# Reshaping a nanobody against a phage XkdN-like protein

A tryptophan, with its broad aromatic face, is the landmark of this site on a phage XkdN-like protein. Around it lies a largely helical surface that mixes hydrophobic side chains with charged ones. The binder is a 114-residue nanobody. All structures and changes in binding described here are computed predictions, not measurements.

Target sequence (possibly one domain of the protein): MQEAFYKENAKAFRERECSIAPRFQRDGKEMLWKIRAISQAENAEIWKKSGEDPKRYESMVLAASVVFPDLKGADLQDSYGVMGAENLLEKMLTAGEFASLQEAVEAVNQ

Starting nanobody: QVQLVESGGGLVQVGGSLRLSCVVSGSEFRSAVVGWYRQAPGKRREMVADIYAFGFTDYAGSVKGRFTISRDNAKKTSYLQMNNVKPEDTGVYYCRLLLDGEYWGQGTQVTVSS

In silico complex, binder last:
Amino acid sequence: MQEAFYKENAKAFRERECSIAPRFQRDGKEMLWKIRAISQAENAEIWKKSGEDPKRYESMVLAASVVFPDLKGADLQDSYGVMGAENLLEKMLTAGEFASLQEAVEAVNQ
Amino acid sequence: QVQLVESGGGLVQVGGSLRLSCVVSGSEFRSAVVGWYRQAPGKRREMVADIYAFGFTDYAGSVKGRFTISRDNAKKTSYLQMNNVKPEDTGVYYCRLLLDGEYWGQGTQVTVSS
Repeated sequence: MQEAFYKENAKAFRERECSIAPRFQRDGKEMLWKIRAISQAENAEIWKKSGEDPKRYESMVLAASVVFPDLKGADLQDSYGVMGAENLLEKMLTAGEFASLQEAVEAVNQ
Repeated sequence: QVQLVESGGGLVQVGGSLRLSCVVSGSEFRSAVVGWYRQAPGKRREMVADIYAFGFTDYAGSVKGRFTISRDNAKKTSYLQMNNVKPEDTGVYYCRLLLDGEYWGQGTQVTVSS
């Protein structure tokens, strides 16, 4: 039935809580990351804003996909001495953790 | 040092299917945009499909709904599944890798016959 495709009857885009970087903990308990799907419209906009640079595009998609922790938070960025969510990810994560984030973002957009 | 090797081209009947492969070596693959372009005799090379990091895709209007681009990052390979082929799909199909520069394969011929 066509009404199932109306926005108000559709489920929201996928979000997942994922283990990305276990070394970030509170009270000895790992802080899970929250990752969201990107719409096709957001994807097209990010590609344009990246200057059609595949590496900038990749970083921008990663940053846009993270709901928690708040990568736009000034205090968080300051604690790593960077400006910008993309730069924050590269500074705060090990190479392996960064790869785990890439895989999680790929999975959520399937 | 970057090499792109296309395969899977050949003769295919109108309405048939064909799958092209592009294997990449000598370059990082996951972050790259991988594309398929085609060129018919006497015409400009035209975009057919692109696949981005994280699996987002873009298609030329003339192939949308009939062709599917995909990638396997572990194998550094992109695929173009061509379904319901038409005579206008005839041409040389090129794989394109965009990352720190632009790289092209040698092309593979696809010929659609009635």

Numbering runs sequentially along each chain, without an antibody scheme. Every substitution is in the nanobody, and each variant is built on and compared with the working design, the best one so far.

## R30T/Y52H/L98Q/L99K

Q: In CDR1, R30 forms a salt bridge with target E106. Y52 in CDR2 meets target W47 and Y57, while in CDR3, L98 lies against target W47 and P54, and L99 against K55. What does R30T/Y52H/L98Q/L99K do?

A: It is predicted to bind far worse, with no reliable pose. Polar replacements may suit the tryptophan patch poorly, and K99 could repel target K55.

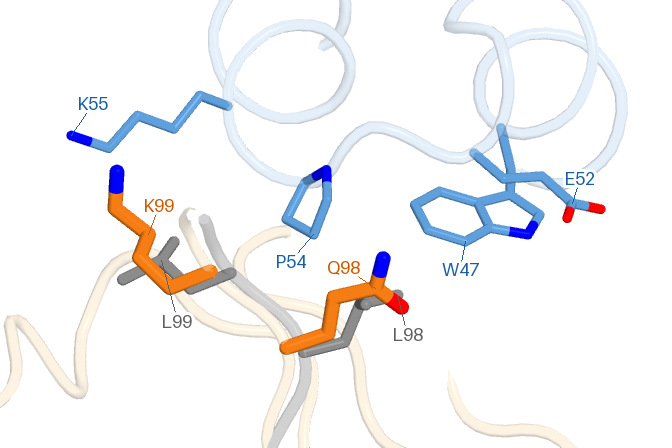
L98Q/L99K overlaid on the earlier pose near W47, P54 and K55, with old side chains gray, new ones orange and target residues blue. Dashes in these pictures mark polar contacts in a single prediction; some don't hold up in repeat predictions, and the text doesn't count them.

## R30L/Y52R/F54Y/L99Y

Q: F54 in CDR2 nestles among target E58, V61, L62, Q102, V105 and E106. How does R30L/Y52R/F54Y/L99Y fare, changing it along with the contacts to target E106, W47 and K55?

A: The variant is far inferior by the score, and its placement is uncertain. It removes a salt bridge and alters both aromatic contacts, so the cause cannot be isolated.

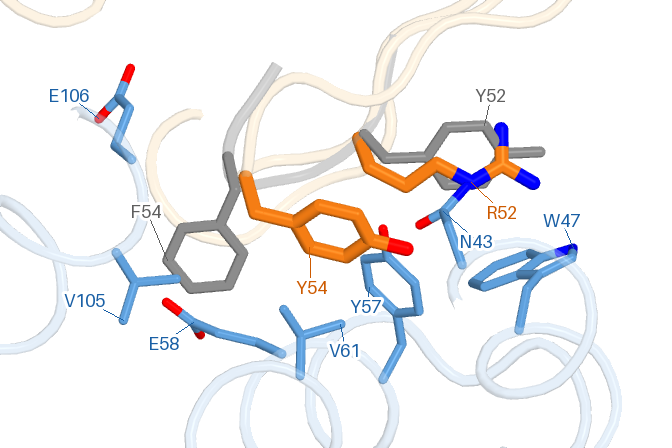
F54Y/Y52R overlaid on the earlier pose near target W47, Y57 and V61.

## R30V/F54L/T57R/L98F

Q: T57 in CDR2 only grazes target Q40. What comes of R30V/F54L/T57R/L98F, which also changes the E106 salt bridge, the pocket residue and a W47 contact?

A: Predicted binding is much worse, and no dependable complex emerges. Leucine keeps position 54 hydrophobic but may fill the pocket less well.

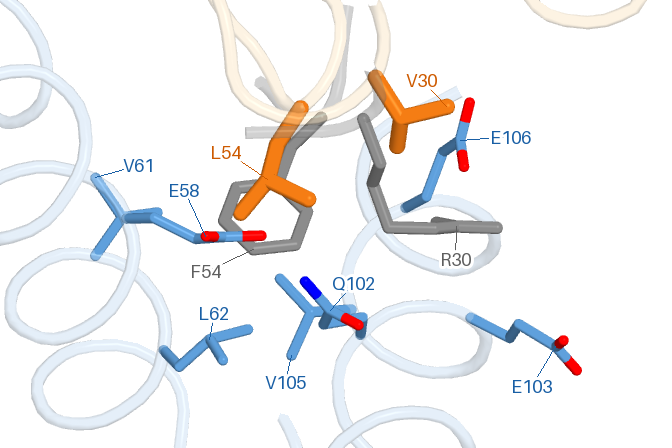
F54L/R30V near target V61, L62, V105 and E106.

## R30K/A53N/F54I/F56H

Q: In CDR2, A53 rests against target E58, and F56 against I38, N43 and N109. What happens when they change alongside R30 and F54 in R30K/A53N/F54I/F56H?

A: This variant is predicted to bind far worse and finds no trustworthy pose. Keeping a positive charge at 30 is not enough, perhaps because both phenylalanines are gone.

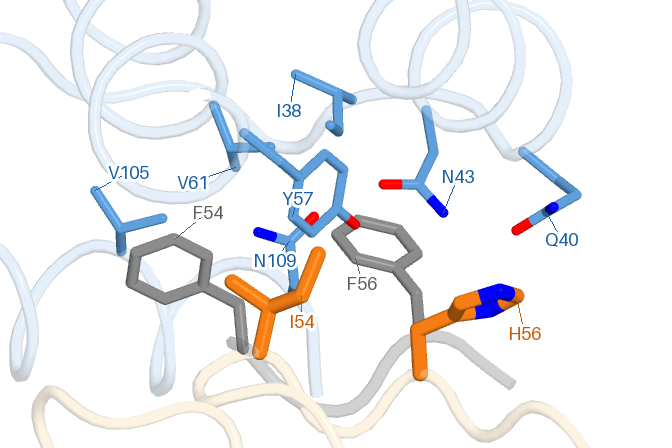
F54I/F56H near target I38, N43, V61 and N109.

## A32Y/A53L/F54S/L98K

Q: A32 in CDR1 brushes target P54. What is the effect of A32Y/A53L/F54S/L98K, which also alters residues facing E58, the pocket and W47?

A: The score puts it far below the working design, with the binding mode unresolved. Enlarged alanines may crowd the interface, while serine would leave the pocket mostly empty.

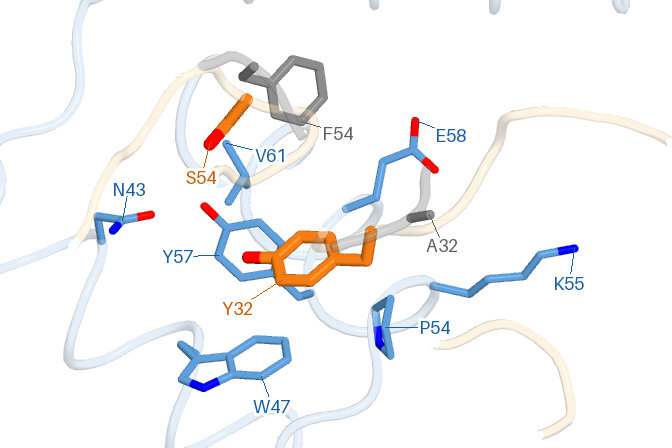
F54S/A32Y overlaid on the earlier pose near target P54, E58 and V61.

## S31G

Q: S31 in CDR1 donates a hydrogen bond to target E58. What does S31G do on its own?

A: Predicted binding is about the same, and the working design keeps serine. G31 makes only glancing contact with target P54 and E58. The hydrogen bond seems to contribute little, possibly because water can replace it.

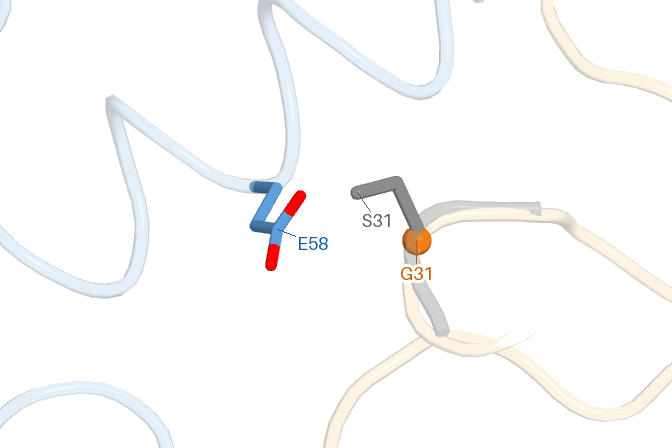
S31G beside target E58.

## Y52F

Q: Y52 lies against target W47 and Y57. How does Y52F, which removes just its hydroxyl, compare?

A: It is predicted to bind better and becomes the working design. F52 keeps the same aromatic partners, so the contacts alone do not explain the gain. One possibility is that the hydroxyl was shielded from water without a good hydrogen bond in return.

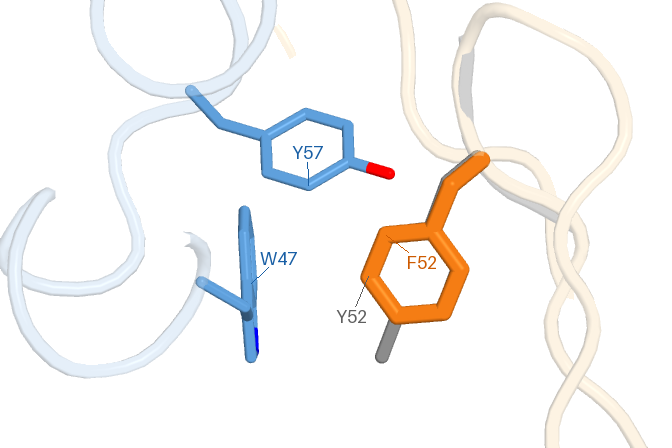
Y52F beside target W47 and Y57.

## R30H/F54R/L98Y/L99M

Q: R30 still pairs with target E106, F54 occupies the pocket, and the CDR3 leucines cover target W47, P54 and K55. What about R30H/F54R/L98Y/L99M?

A: The variant is far inferior by the score, without a credible pose. Although glutamates border the pocket, its valines and leucine are probably poor company for arginine's charge.

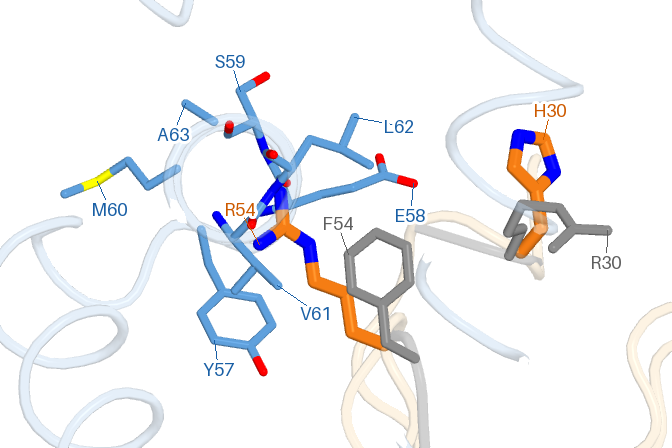
F54R/R30H overlaid on the earlier pose near target E58, V61 and L62.

## F54V

Q: F54 reaches from target E58, V61 and L62 across to Q102, V105 and E106. What does F54V change?

A: It is predicted to bind worse. V54 retains target V61, V105 and E106 but loses the rest. Nearby, R30 switches from target E106 to E103, nanobody R71 pairs with E106, and A53 meets target Y57. These new contacts apparently cannot make up for a less well filled pocket.

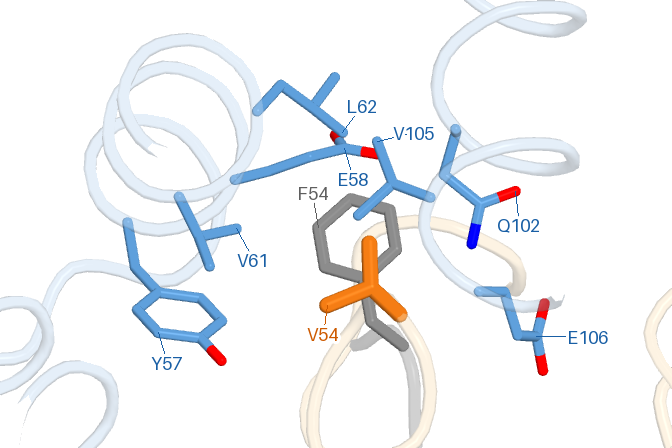
F54V among target V61, L62, V105 and E106.

## S31G/F54Y

Q: S31G/F54Y removes the hydrogen bond to target E58 and adds a hydroxyl to the ring in the pocket. How does the pair fare?

A: Predicted binding falls sharply, and the pose becomes unreliable. S31G alone made little difference earlier, which points to F54Y. The pocket may have no room or polar partner for a hydroxyl at the ring's tip.

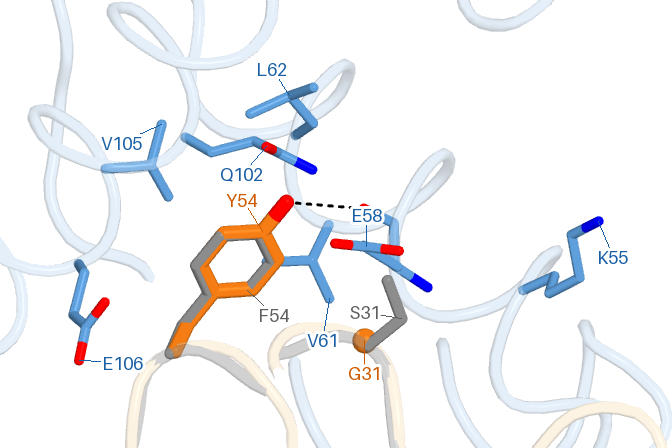
F54Y/S31G near target E58, V61, L62 and V105.

## F54G

Q: What follows when F54G removes the side chain lying among target V61, L62 and V105?

A: The design is predicted to bind far worse and has no convincing placement. Valine at least preserved a pose, which suggests that hydrophobic bulk here anchors the nanobody. Glycine may also loosen the loop.

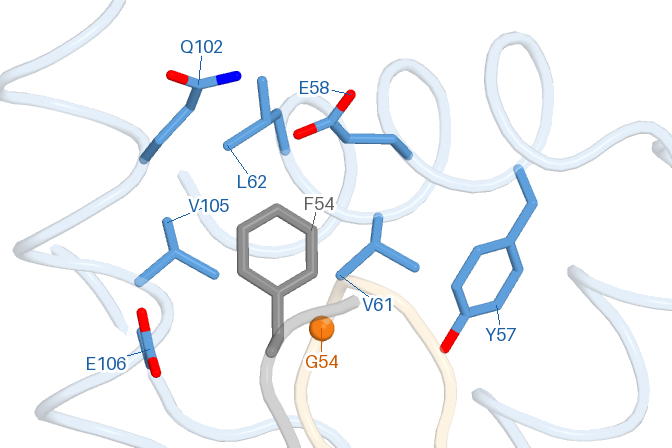
F54G overlaid on the earlier pose near target V61, L62 and V105.

## F52V/F54H/F56L/L98I

Q: F52 and L98 share target W47, F54 sits in the pocket, and F56 meets target I38, N43 and N109. Where does F52V/F54H/F56L/L98I land?

A: Far lower by the score, with no well-defined complex. Shrinking all three CDR2 rings or replacing them with aliphatic groups probably costs too much close contact.

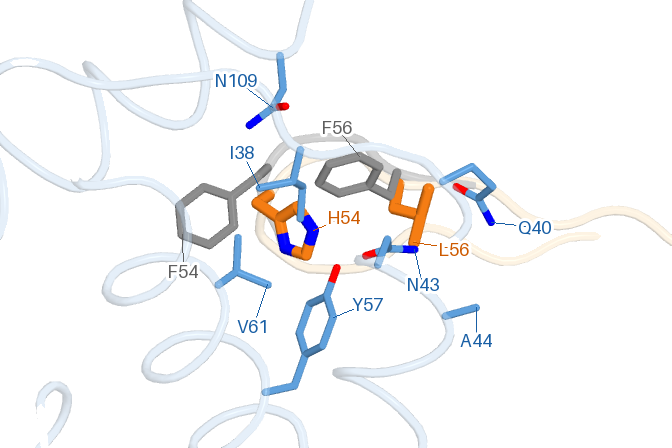
F54H/F56L overlaid on the earlier pose near target I38, N43 and V61.

## F52H/F56L/L98M/L99D

Q: F52H/F56L/L98M/L99D leaves F54 in place and changes residues facing target W47, I38 and K55. What is the result?

A: It is predicted to bind much worse, and its pose is uncertain. F54 alone is evidently not sufficient. Disturbing both F52 and L98 may undo the contact with W47, whatever D99 might gain from target K55.

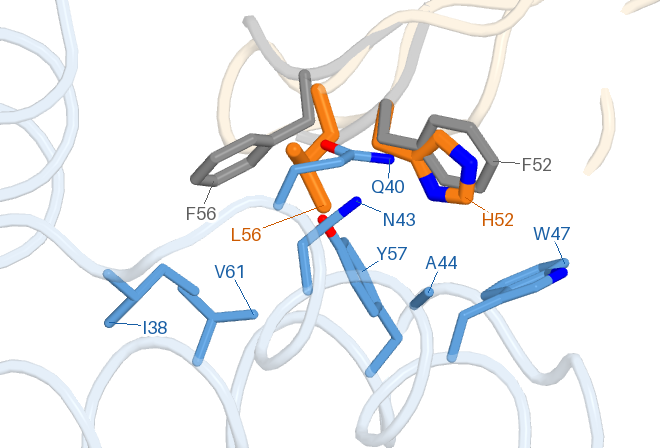
F56L/F52H overlaid on the earlier pose near target N43, W47 and Y57.

## R30Q/S31R/G55R/F56L

Q: R30 pairs with target E106, S31 bonds to E58, and F56 meets I38, N43 and N109. G55 in CDR2 has no lasting contact. What does R30Q/S31R/G55R/F56L do?

A: The variant is superior by the score, and all four substitutions enter the working design. Q30 makes no stable contact, but R55 takes over the salt bridge to target E106 and also touches Q110. R31 pairs with target E58 while lying against the like-charged K55, which gains nanobody D100 as a partner. L56 contacts target N43, V61 and N109. The new charge pairs plausibly drive the gain, though no substitution is tested alone.

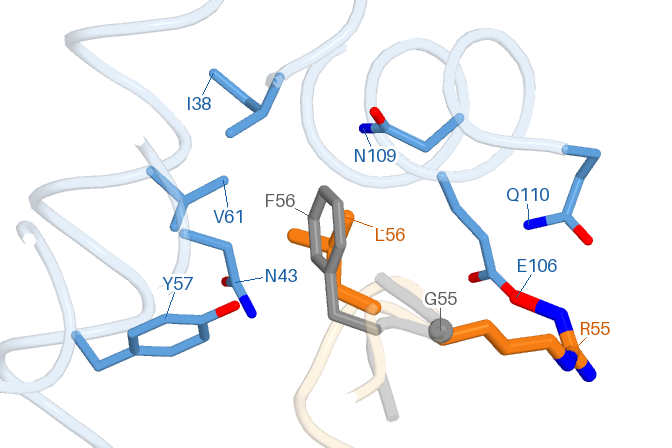
F56L/G55R near target N43, V61, E106 and N109.

## F52G

Q: F52 sits against target W47 and Y57. How does F52G compare?

A: Predicted binding is far worse, with no dependable pose. Given the earlier gain from Y52F, the hydroxyl looks dispensable here while the ring looks important.

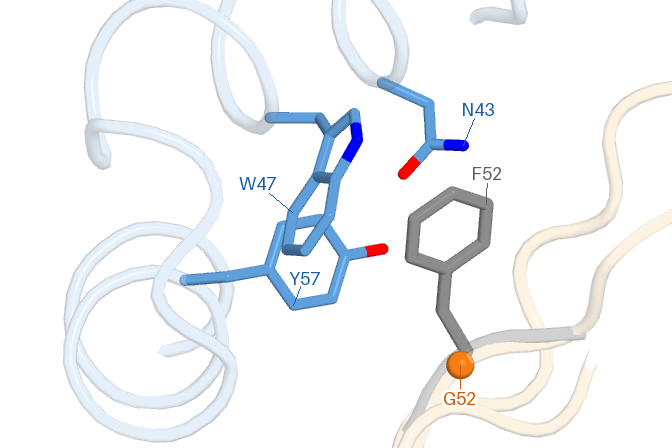
F52G overlaid on the earlier pose near target W47 and Y57.

## Q30R/L56Y

Q: Q30 has no consistent partner, and L56 touches target N43, V61 and N109. What comes of Q30R/L56Y?

A: The pair is predicted to bind better, and both are carried forward. The restored R30 now forms a salt bridge with target E58. Y56 keeps the leucine's contacts, reaches target I38 and hydrogen-bonds to its backbone. The backbone of F54 also gains a hydrogen bond to target N109. Either substitution could account for the improvement.

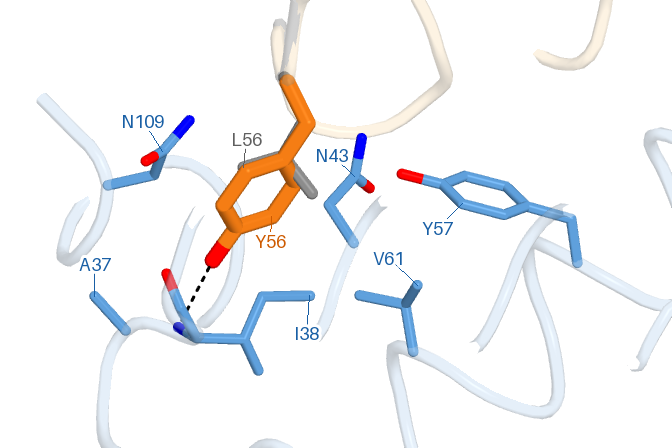
L56Y near target I38, N43, V61 and N109.

## Y56D

Q: Y56 bonds to the backbone of target I38 and lies against N43, V61 and N109. What is the effect of Y56D?

A: It is far inferior by the score, and the complex is no longer reliably placed. Aspartate is probably too short to reach I38, and it brings a charge to a partly hydrophobic spot that has accommodated phenylalanine, leucine and tyrosine.

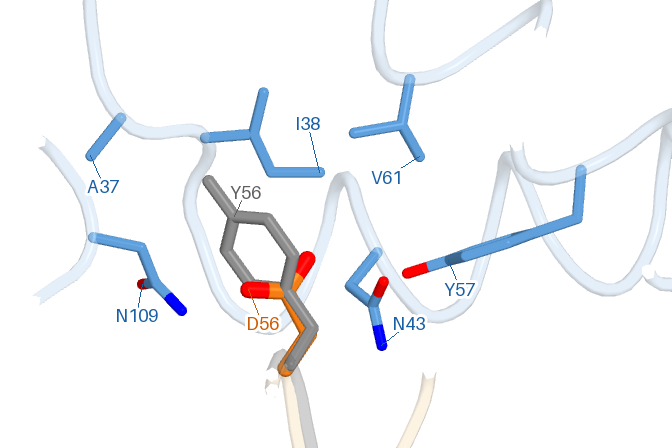
Y56D overlaid on the earlier pose near target I38, N43 and V61.

## F54E/Y56I/T57I/D58R

Q: Beside the pocket residue F54 and the I38 contact Y56, T57 now makes a backbone hydrogen bond to target Q40, which D58 of CDR2 skims. How does F54E/Y56I/T57I/D58R fare?

A: It is predicted to bind far worse, with no clear binding mode. A glutamate between target E58 and E106 would probably be repelled, and isoleucine cannot supply the tyrosine's hydrogen bond.

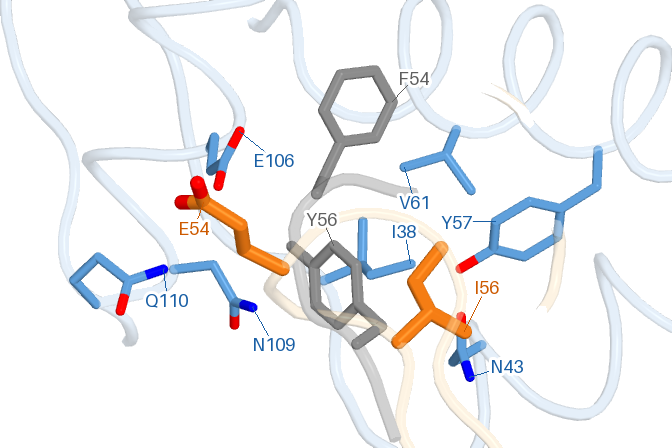
F54E/Y56I overlaid on the earlier pose near target I38, V61 and E106.

## R30Y/F54H/R55Y/D58N

Q: R30 and R55 pair with target E58 and E106, F54 fills the pocket, and D58 lightly contacts target Q40. What does R30Y/F54H/R55Y/D58N do?

A: Predicted binding drops steeply, and the pose is doubtful. Losing both salt bridges while making the pocket residue more polar is a likely reason.

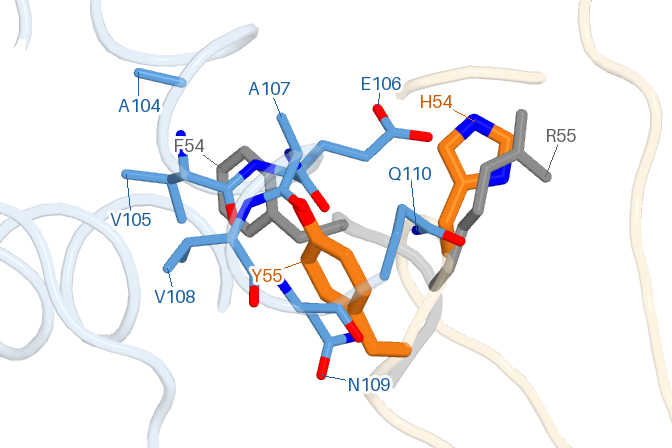
F54H/R55Y overlaid on the earlier pose near target V105, E106 and N109.

## The final design

The best design is the one reached with Q30R/L56Y. Its net difference from the start is S31R/Y52F/G55R/F56Y. It is predicted to bind far better than the starting nanobody, and its interface is modelled with confidence.

Final sequence: QVQLVESGGGLVQVGGSLRLSCVVSGSEFRRAVVGWYRQAPGKRREMVADIFAFRYTDYAGSVKGRFTISRDNAKKTSYLQMNNVKPEDTGVYYCRLLLDGEYWGQGTQVTVSS

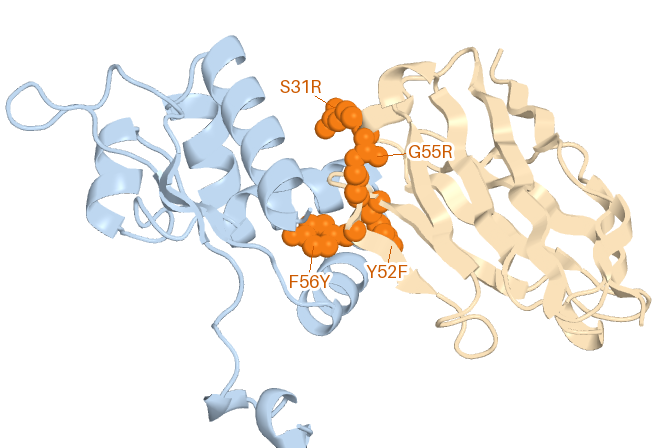
The final complex, with the target pale blue, the nanobody pale orange and side chains that differ from the start as orange spheres.

## What this target wants

The predictions favor three aromatic side chains in CDR2. Position 54 needs phenylalanine for the pocket lined by target V61, L62 and V105, and every variant that replaces it scores worse. Position 52 prefers phenylalanine to tyrosine against target W47 and Y57. Position 56 tolerates more variety, and the best design uses tyrosine, whose hydroxyl can reach the backbone of target I38.

Around these rings, the favored design places arginines at 30 and 31 for target E58, an arginine at 55 for E106, and D100 opposite target K55. V33 and L98 cover target W47 and P54, and L99 lies against K55. These charged and hydrophobic contacts are less firmly established, since most are changed only in combination or not at all.

The predictions argue against glycine at 52, smaller or more polar side chains at 54, aspartate at 56, and replacing several hydrophobic contacts at once.